Engineer: What surface does this nanobody cover on its target, a DUF4160 domain-containing protein from Oscillatoriophycideae?

Target: MPTVLREQGYRIVIYPNDHQPAHVHVLKAGGEIKVDISKLDEIQVIEVVKMKNKEALTALNLVIKNQKLLLSKWEEIHG

Starting binder: EVQLVESGGGLVQPGGSLRLSCTASGMIGVILRMGWYRQAPGNQRELAATIYGAGRTDYADSVKGRFTISRDKNTVYLQMNSLKPEDTAVYYCHLVAFLDVLARYDYWGQGTQVTVSS

Backbone model:
């Protein structure tokens, strides 16, 4: 698993074979959200799978707080 | 229900200072950004300052170096120094947040008057 960040029981993952726009997968238990990080400070959720809104909001906040790091990791993998 | 409560406006002489605050209450979810817009009589509402969820700030050219935006949890502050008559306006707190992860919501305060006059 290409995990780039672990926090609060969440794993933020960037897959080598994912395509533009830059995005991350945030996993917890059996649930996942996919979040577009391509525009700085303009976070948007692409998809939610088996994750309740409260948990998804927590995941989203982690992405917002770490967007610069995640973009840097995306560029390392896909750049 | 999300509510924005502003305070700190008033009358001040040129060169003076004011500190605005705005607290977001209710189920606000995750903050994408908070900020301050201002509207002088006869003008369109314009951005003065914004602070983003990760802490980055952005300012209108007309206030750079004089205004400082900051945030502590659900409260945003605007420190306004070296005030000028052209800063006279109603200042509106602005919140962009996710209550549902799939939707962004905009919220506005009722406005607080700032008057800079001799």
């Amino acid at each position: 698993m290409p995990t780039v960040l672990r926090e609060q029981g969440y794993r933020i993952v960037i897959y080598p074979n994912d395509h533009q726009p830059a995005h991350v997968h945030v996993l917890k238990a059996g649930g996942e959200i996919k979040v577009d990080i391509s525009k700085l400070d303009e976070i948007q959720v692409i998809e939610v799978v088996k994750m309740k809104n409260k948990e998804a909001l927590t995941a989203l906040n982690l992405v917002i707080k770490n967007q610069k790091l995640l973009l840097s990791k995306w560029e390392e993998i896909h750049g | 229900e999300v509510q924005l409560v502003e305070s700190g406006g008033g009358l001040v002489q040129p060169g003076g200072s004011l500190r605005l605050s705005c607290t977001a209450s209710g189920m606000i979810g995750v903050i994408l950004r908070m900020g301050w817009y201002r509207q002088a009589p006869g003008n369109q509402r314009e951005l003065a300052a914004t602070i983003y969820g990760a802490g980055r700030t952005d300012y209108a050219d007309s206030v750079k170096g004089r205004f400082t935006i900051s945030r502590d949890k659900n409260t945003v502050y605007l420190q306004m120094n070296s005030l000028k008559p052209e800063d006279t306006a109603v200042y509106y707190c602005h919140l962009v947040a996710f209550l549902d992860v799939l939707a962004r919501y905009d919220y506005w305060g009722q406005g607080t008057q700032v008057t800079v006059s001799s």

Analyst: It covers a helical face, including the target's N53, L57 and L60, and a neighbouring acidic loop and strands, including D41, E42 and V45. Numbering is sequential along each chain, with no antibody scheme. The complexes are models, and every binding outcome is a prediction drawn from them.

Engineer: The starting binder is our template. Does the variant with I31K, F98H and V101G weaken or strengthen association?

Analyst: It is predicted to weaken it greatly, with no reliable pose. In the template, F98 and V101 of CDR3 rest on the target's L60, and V101 also covers A56 and L57. Losing that nonpolar cover is a plausible cause, though I31K may contribute.

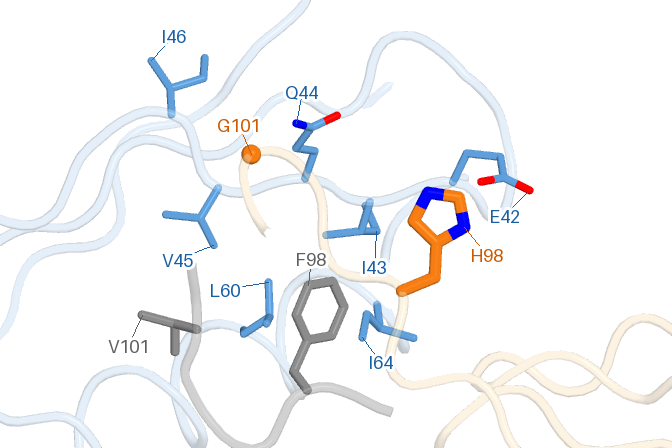
V101G and F98H are overlaid on the template's pose near target I43, V45 and L60, with old side chains gray, new ones orange and target residues blue. Only one of the repeated predictions is pictured each time, with dashes for its possible hydrogen bonds; the discussion ignores those that don't recur across predictions.

Engineer: Should G29T with F98E and D100N be considered a gain-of-binding variant?

Analyst: No, it loses heavily in the prediction, and its placement is uncertain. Binder G29 and D100 only graze the target. F98E puts a charge where a ring meets target L60, which is probably costly but is not tested alone.

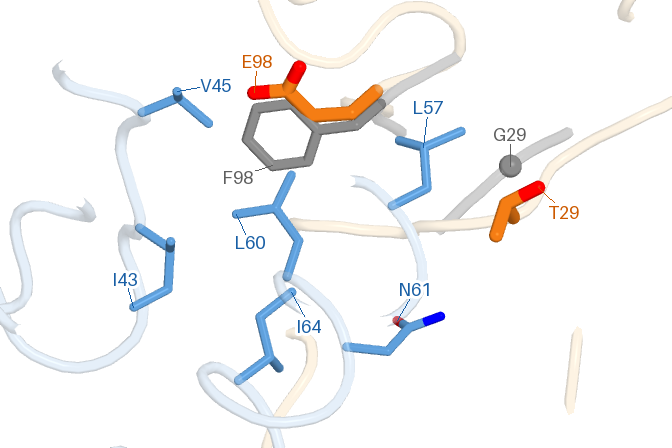
F98E and G29T are shown with target L57, L60 and N61.

Engineer: Briefly, what is the expected effect of R56S, F98Y and L102A?

Analyst: They are expected to diminish binding. Binder Y98 hydrogen-bonds to the backbone of target V45 and packs against V45 and L60. However, S56 gives up the salt bridge to target D41, A102 loses hold of V45 and V48, and binder V101 leaves L60. Those losses may outweigh the gain.

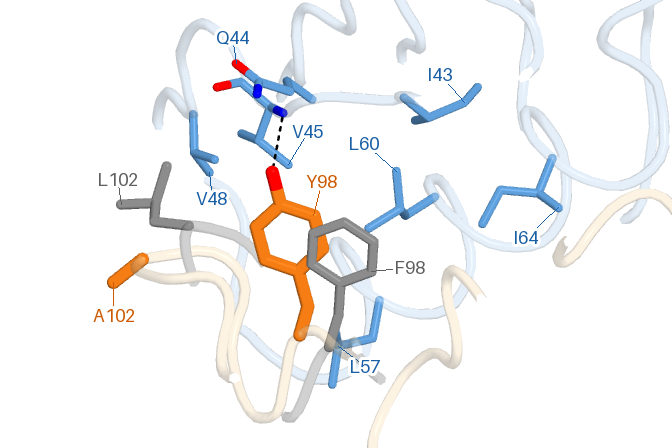
F98Y and L102A are shown with target V45, V48 and L60.

Engineer: Do G53S, R56Y and F98I compromise binding relative to the template?

Analyst: Yes, severely in the model, which finds no dependable pose. The edits enlarge a CDR2 glycine near target I64 and K65, remove the charge paired with D41, and replace the ring on L60. Their effects cannot be separated.

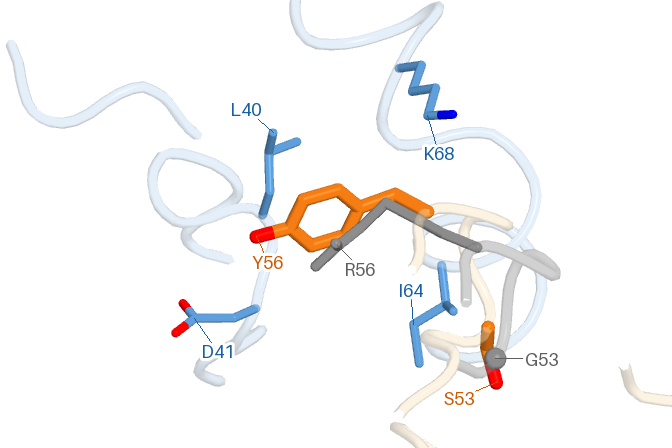
R56Y and G53S are shown with target D41, I64 and K68.

Engineer: Does F98L alone weaken or strengthen association?

Analyst: It is predicted to weaken it. Leucine merely brushes target L57 and L60. Binder V30 picks up L60, but L102 loses target V45 and V48. Being nonpolar seems insufficient here, and the ring's breadth probably matters.

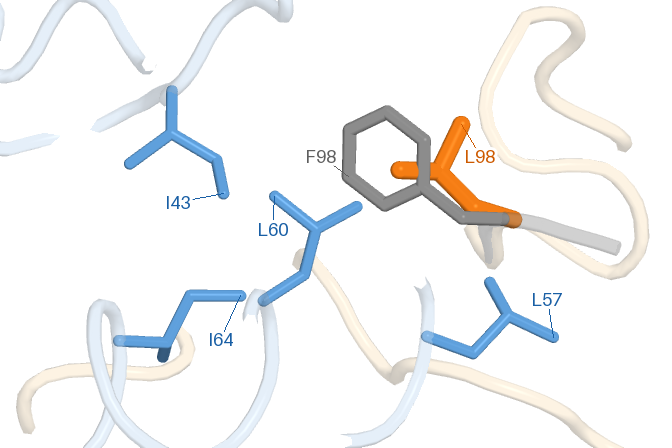
F98L is shown with target I43, L57, L60 and I64.

Engineer: Is L32K a gain-of-binding variant?

Analyst: No, it loses predicted binding. This CDR1 leucine lightly touches target D41, I43 and I64. Lysine forms a salt bridge with E42, and binder R56 gains packing on D41. The cost of shielding a charge from water beside nonpolar residues may exceed those gains.

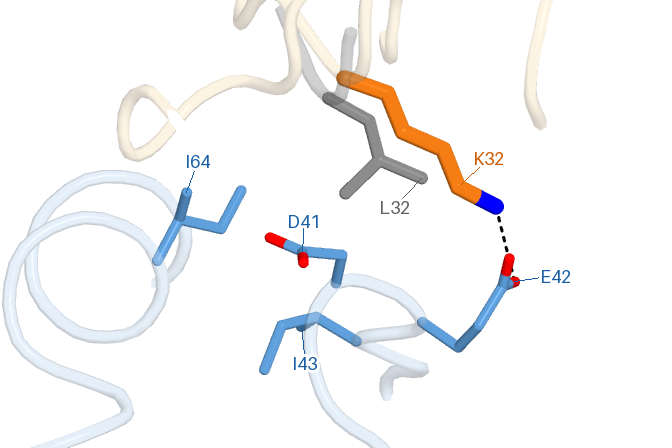
L32K is shown with target D41, E42, I43 and I64.

Engineer: What should we expect from V30A, A54N and T57I?

Analyst: They are expected to enhance binding, and this variant becomes the template. In CDR1, A30 sits on target L60, whereas valine lay on L57 and N61. In CDR2, position 54 goes from skimming target I64 and K65 to hydrogen-bonding with Q67 and the L40 backbone, while I57 makes no lasting contact.

The binder's G29 backbone now bonds to target N61, and its L32 and F98 reach I43. Binder R33 and R56 lose their salt bridges, and L102 leaves target V48. The binder seems to reseat favorably, though no single edit can take the credit.

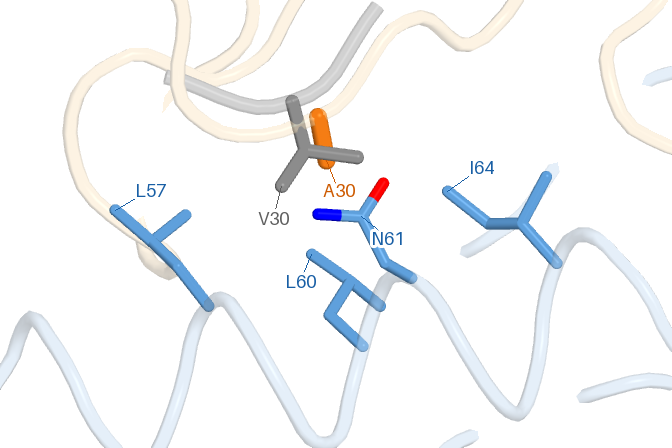
V30A is shown with target L57, L60, N61 and I64.

Engineer: Does D100G compromise binding relative to this template?

Analyst: Yes, the predicted loss is large. Binder D100 has only glancing contact with target N53 and L57, yet with glycine there, neighbouring V101 loses its backbone hydrogen bond to N53. Aspartate may hold CDR3 in a shape that flexible glycine cannot maintain.

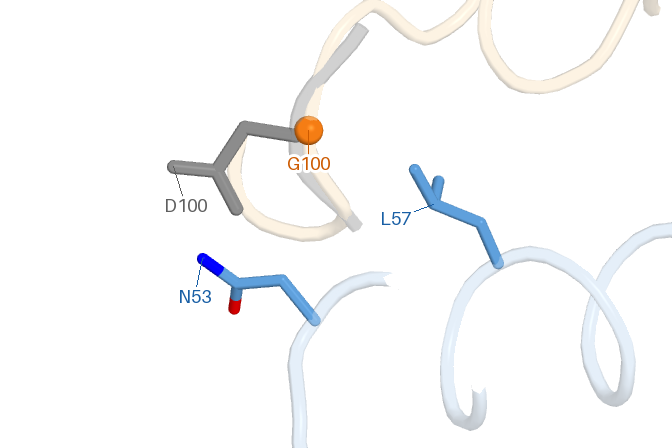
D100G is shown with target N53 and L57.

Engineer: Do I28T, A97G and L99Q weaken or strengthen association?

Analyst: They are predicted to strengthen it, and all carry into the new template. Binder positions 28 and 97 have no persistent target contact before or after. Q99 keeps leucine's backbone bond to target N53, and binder F98 loses its packing on I43. The contacts do not explain the gain.

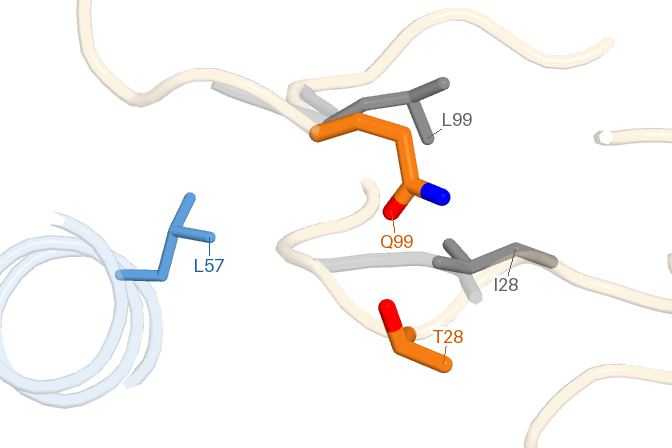
L99Q and I28T are shown with target L57.

Engineer: Should R56D, Q99M and V101W count as a gain of binding?

Analyst: No, the model shows a steep loss and no trustworthy pose. Binder V101 fits against target A56, L57 and L60, where tryptophan may be too bulky and could disturb the backbone bonds to N53. D56 also brings negative charge near target D41. Any of the edits could contribute.

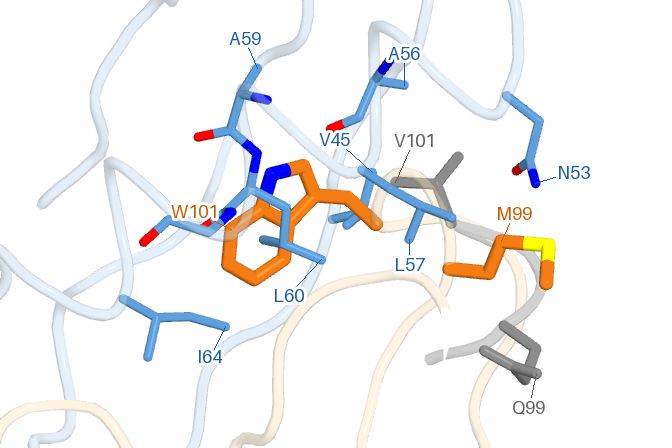
V101W and Q99M are overlaid on the template's pose near target N53, A56, L57 and L60.

Engineer: In short, what do I31L, L32I and D100I do?

Analyst: They are expected to diminish binding sharply, leaving the pose unresolved. Binder I31 contacts the target only faintly, while L32 lies against target I43 and I64, a fit that isoleucine's branching could alter. Losing D100 is also suspect, given the glycine result.

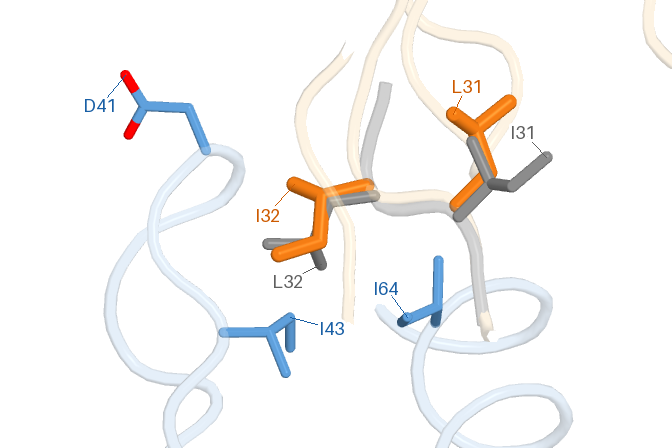
L32I and I31L are shown with target D41, I43 and I64.

Engineer: Does Y52M compromise binding?

Analyst: No, it roughly matches the template in the prediction, so tyrosine stays. Both side chains pack against target D41 from CDR2, suggesting that this contact needs no ring.

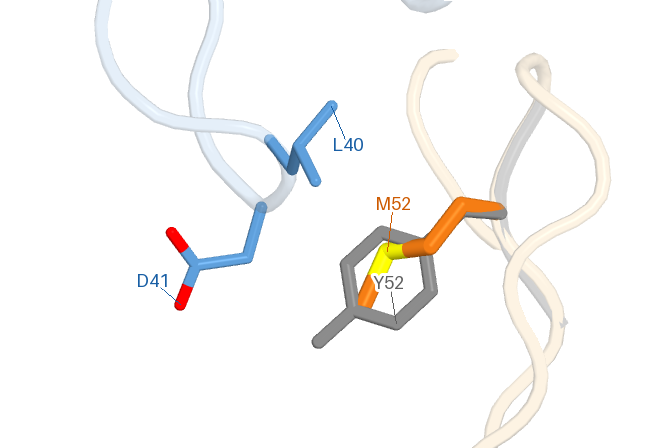
Y52M is shown with target L40 and D41.

Engineer: Do A30Y, L32I and N54W weaken or strengthen association?

Analyst: They are predicted to weaken it greatly, and no convincing pose emerges. Tyrosine may crowd alanine's place on target L60, and tryptophan is unlikely to reproduce asparagine's bonds to L40 and Q67. L32I further clouds the cause.

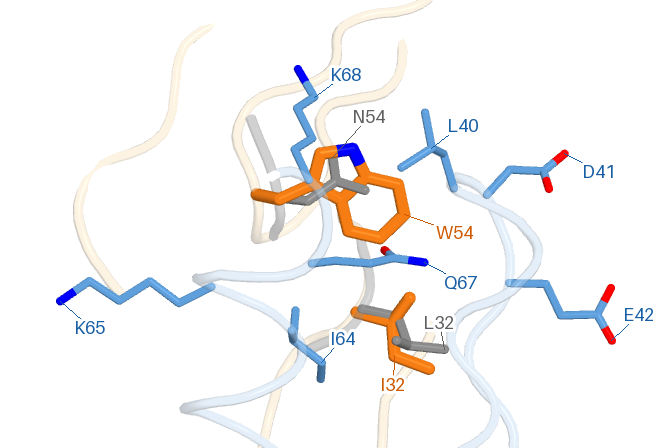
N54W and L32I are overlaid on the template's pose near target L40, I64 and Q67.

Engineer: Is Y52F a gain-of-binding variant?

Analyst: No, predicted binding is about neutral, and the template stands. Phenylalanine keeps the packing on target D41, so the hydroxyl appears dispensable too.

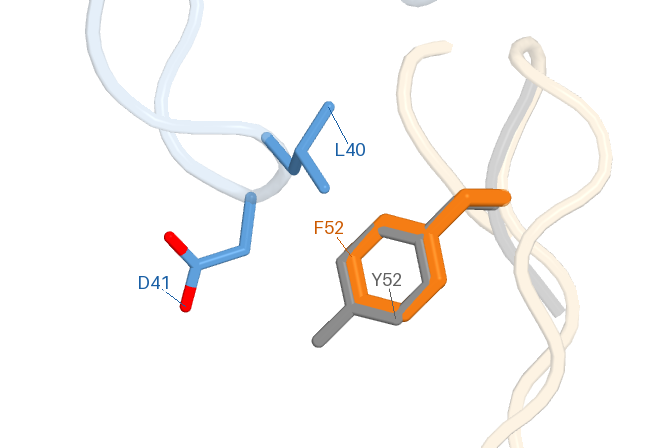
Y52F is shown with target L40 and D41.

Engineer: What is the expected effect of F98W?

Analyst: It is expected to enhance binding, and joins the template. Phenylalanine packs on target L60, while tryptophan spans I43, L60 and I64. Binder L32 trades I64 for E42, V101 leaves L60, and R33 loses a hydrogen bond to the target's D41 backbone. The broader ring apparently fills this nonpolar patch well enough to compensate, consistent with the loss predicted for smaller leucine.

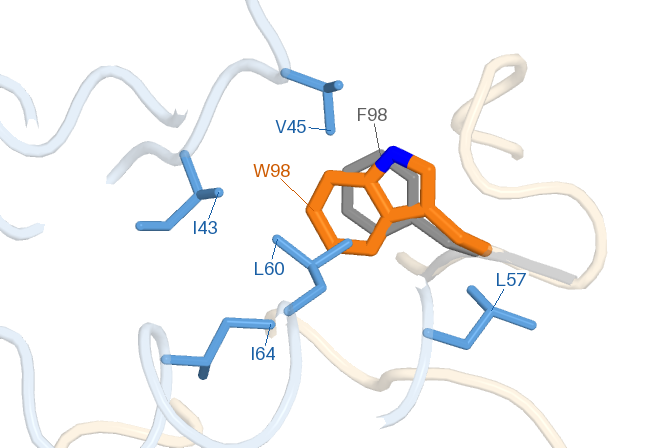
F98W is shown with target I43, L60 and I64.

Engineer: Do L32I, G53M and G55L compromise binding?

Analyst: Yes, badly in the prediction, with no settled pose. Binder L32 rests on target E42 and I43, and the glycines lie near I64, K65 and K68. Large side chains may crowd that helix or distort CDR2. L32I recurs in heavy predicted losses, but never alone.

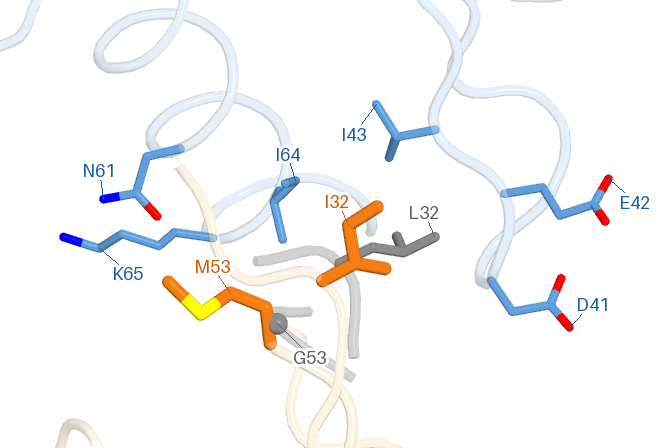
L32I and G53M are shown with target E42, I43, I64 and K65.

Engineer: Does R104L weaken or strengthen association?

Analyst: It is predicted to weaken it greatly. This CDR3 arginine only skims target E42 and I43. Leucine makes no stable contact, and binder L32 loses E42. Such small contact changes hardly explain the drop, though positive charge near the acidic loop may matter.

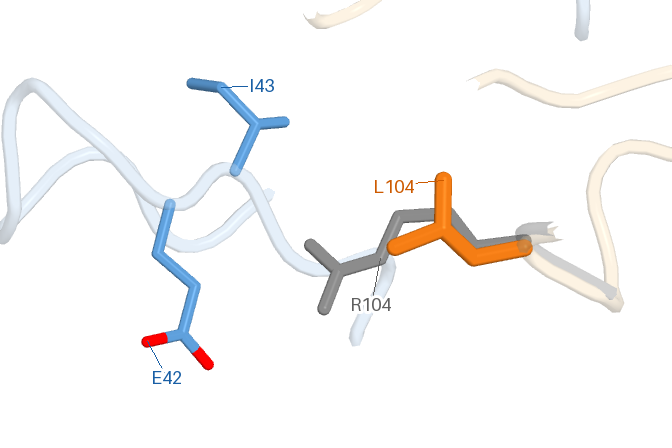
R104L is shown with target E42 and I43.

Engineer: Which design is best overall?

Analyst: The template carrying I28T, V30A, A54N, T57I, A97G, F98W and L99Q. Its interface is confidently modelled, and its predicted binding is far better than the starting binder's.

Final binder: EVQLVESGGGLVQPGGSLRLSCTASGMTGAILRMGWYRQAPGNQRELAATIYGNGRIDYADSVKGRFTISRDKNTVYLQMNSLKPEDTAVYYCHLVGWQDVLARYDYWGQGTQVTVSS

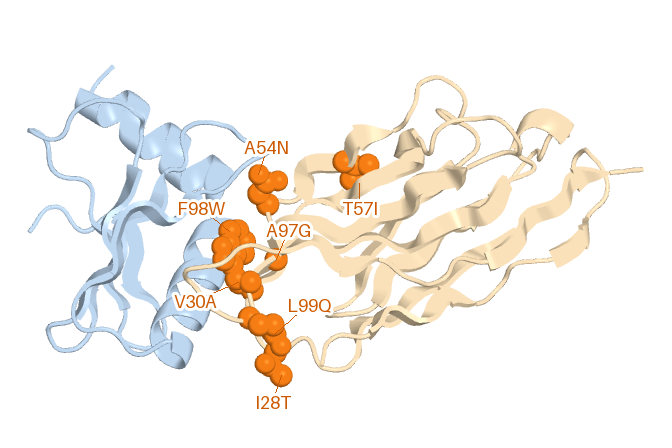
The final complex shows the target in pale blue, the binder in pale orange and side chains that differ from the start as orange spheres.

Engineer: What does this target want from a binder?

Analyst: The predictions favor a broad aromatic at binder position 98, covering target I43, L60 and I64. Around it sit compact nonpolar residues: A30 on target L60, L32 on E42 and I43, and V101 on A56 and L57. Hydrogen bonds frame this patch, from the binder's 99 and 101 backbones to target N53, its G29 backbone to N61, and its N54 to L40 and Q67. Binder 52 and 56 rest on target D41, with tyrosine, phenylalanine or methionine all serving at 52.

The predictions also favor keeping binder D100 and R104 despite their light contacts, and avoiding leucine at 98 or lysine at 32, even for a salt bridge. Less certainly, since the evidence comes from combined edits, they disfavor added bulk at binder 30, 53 to 55, and 101.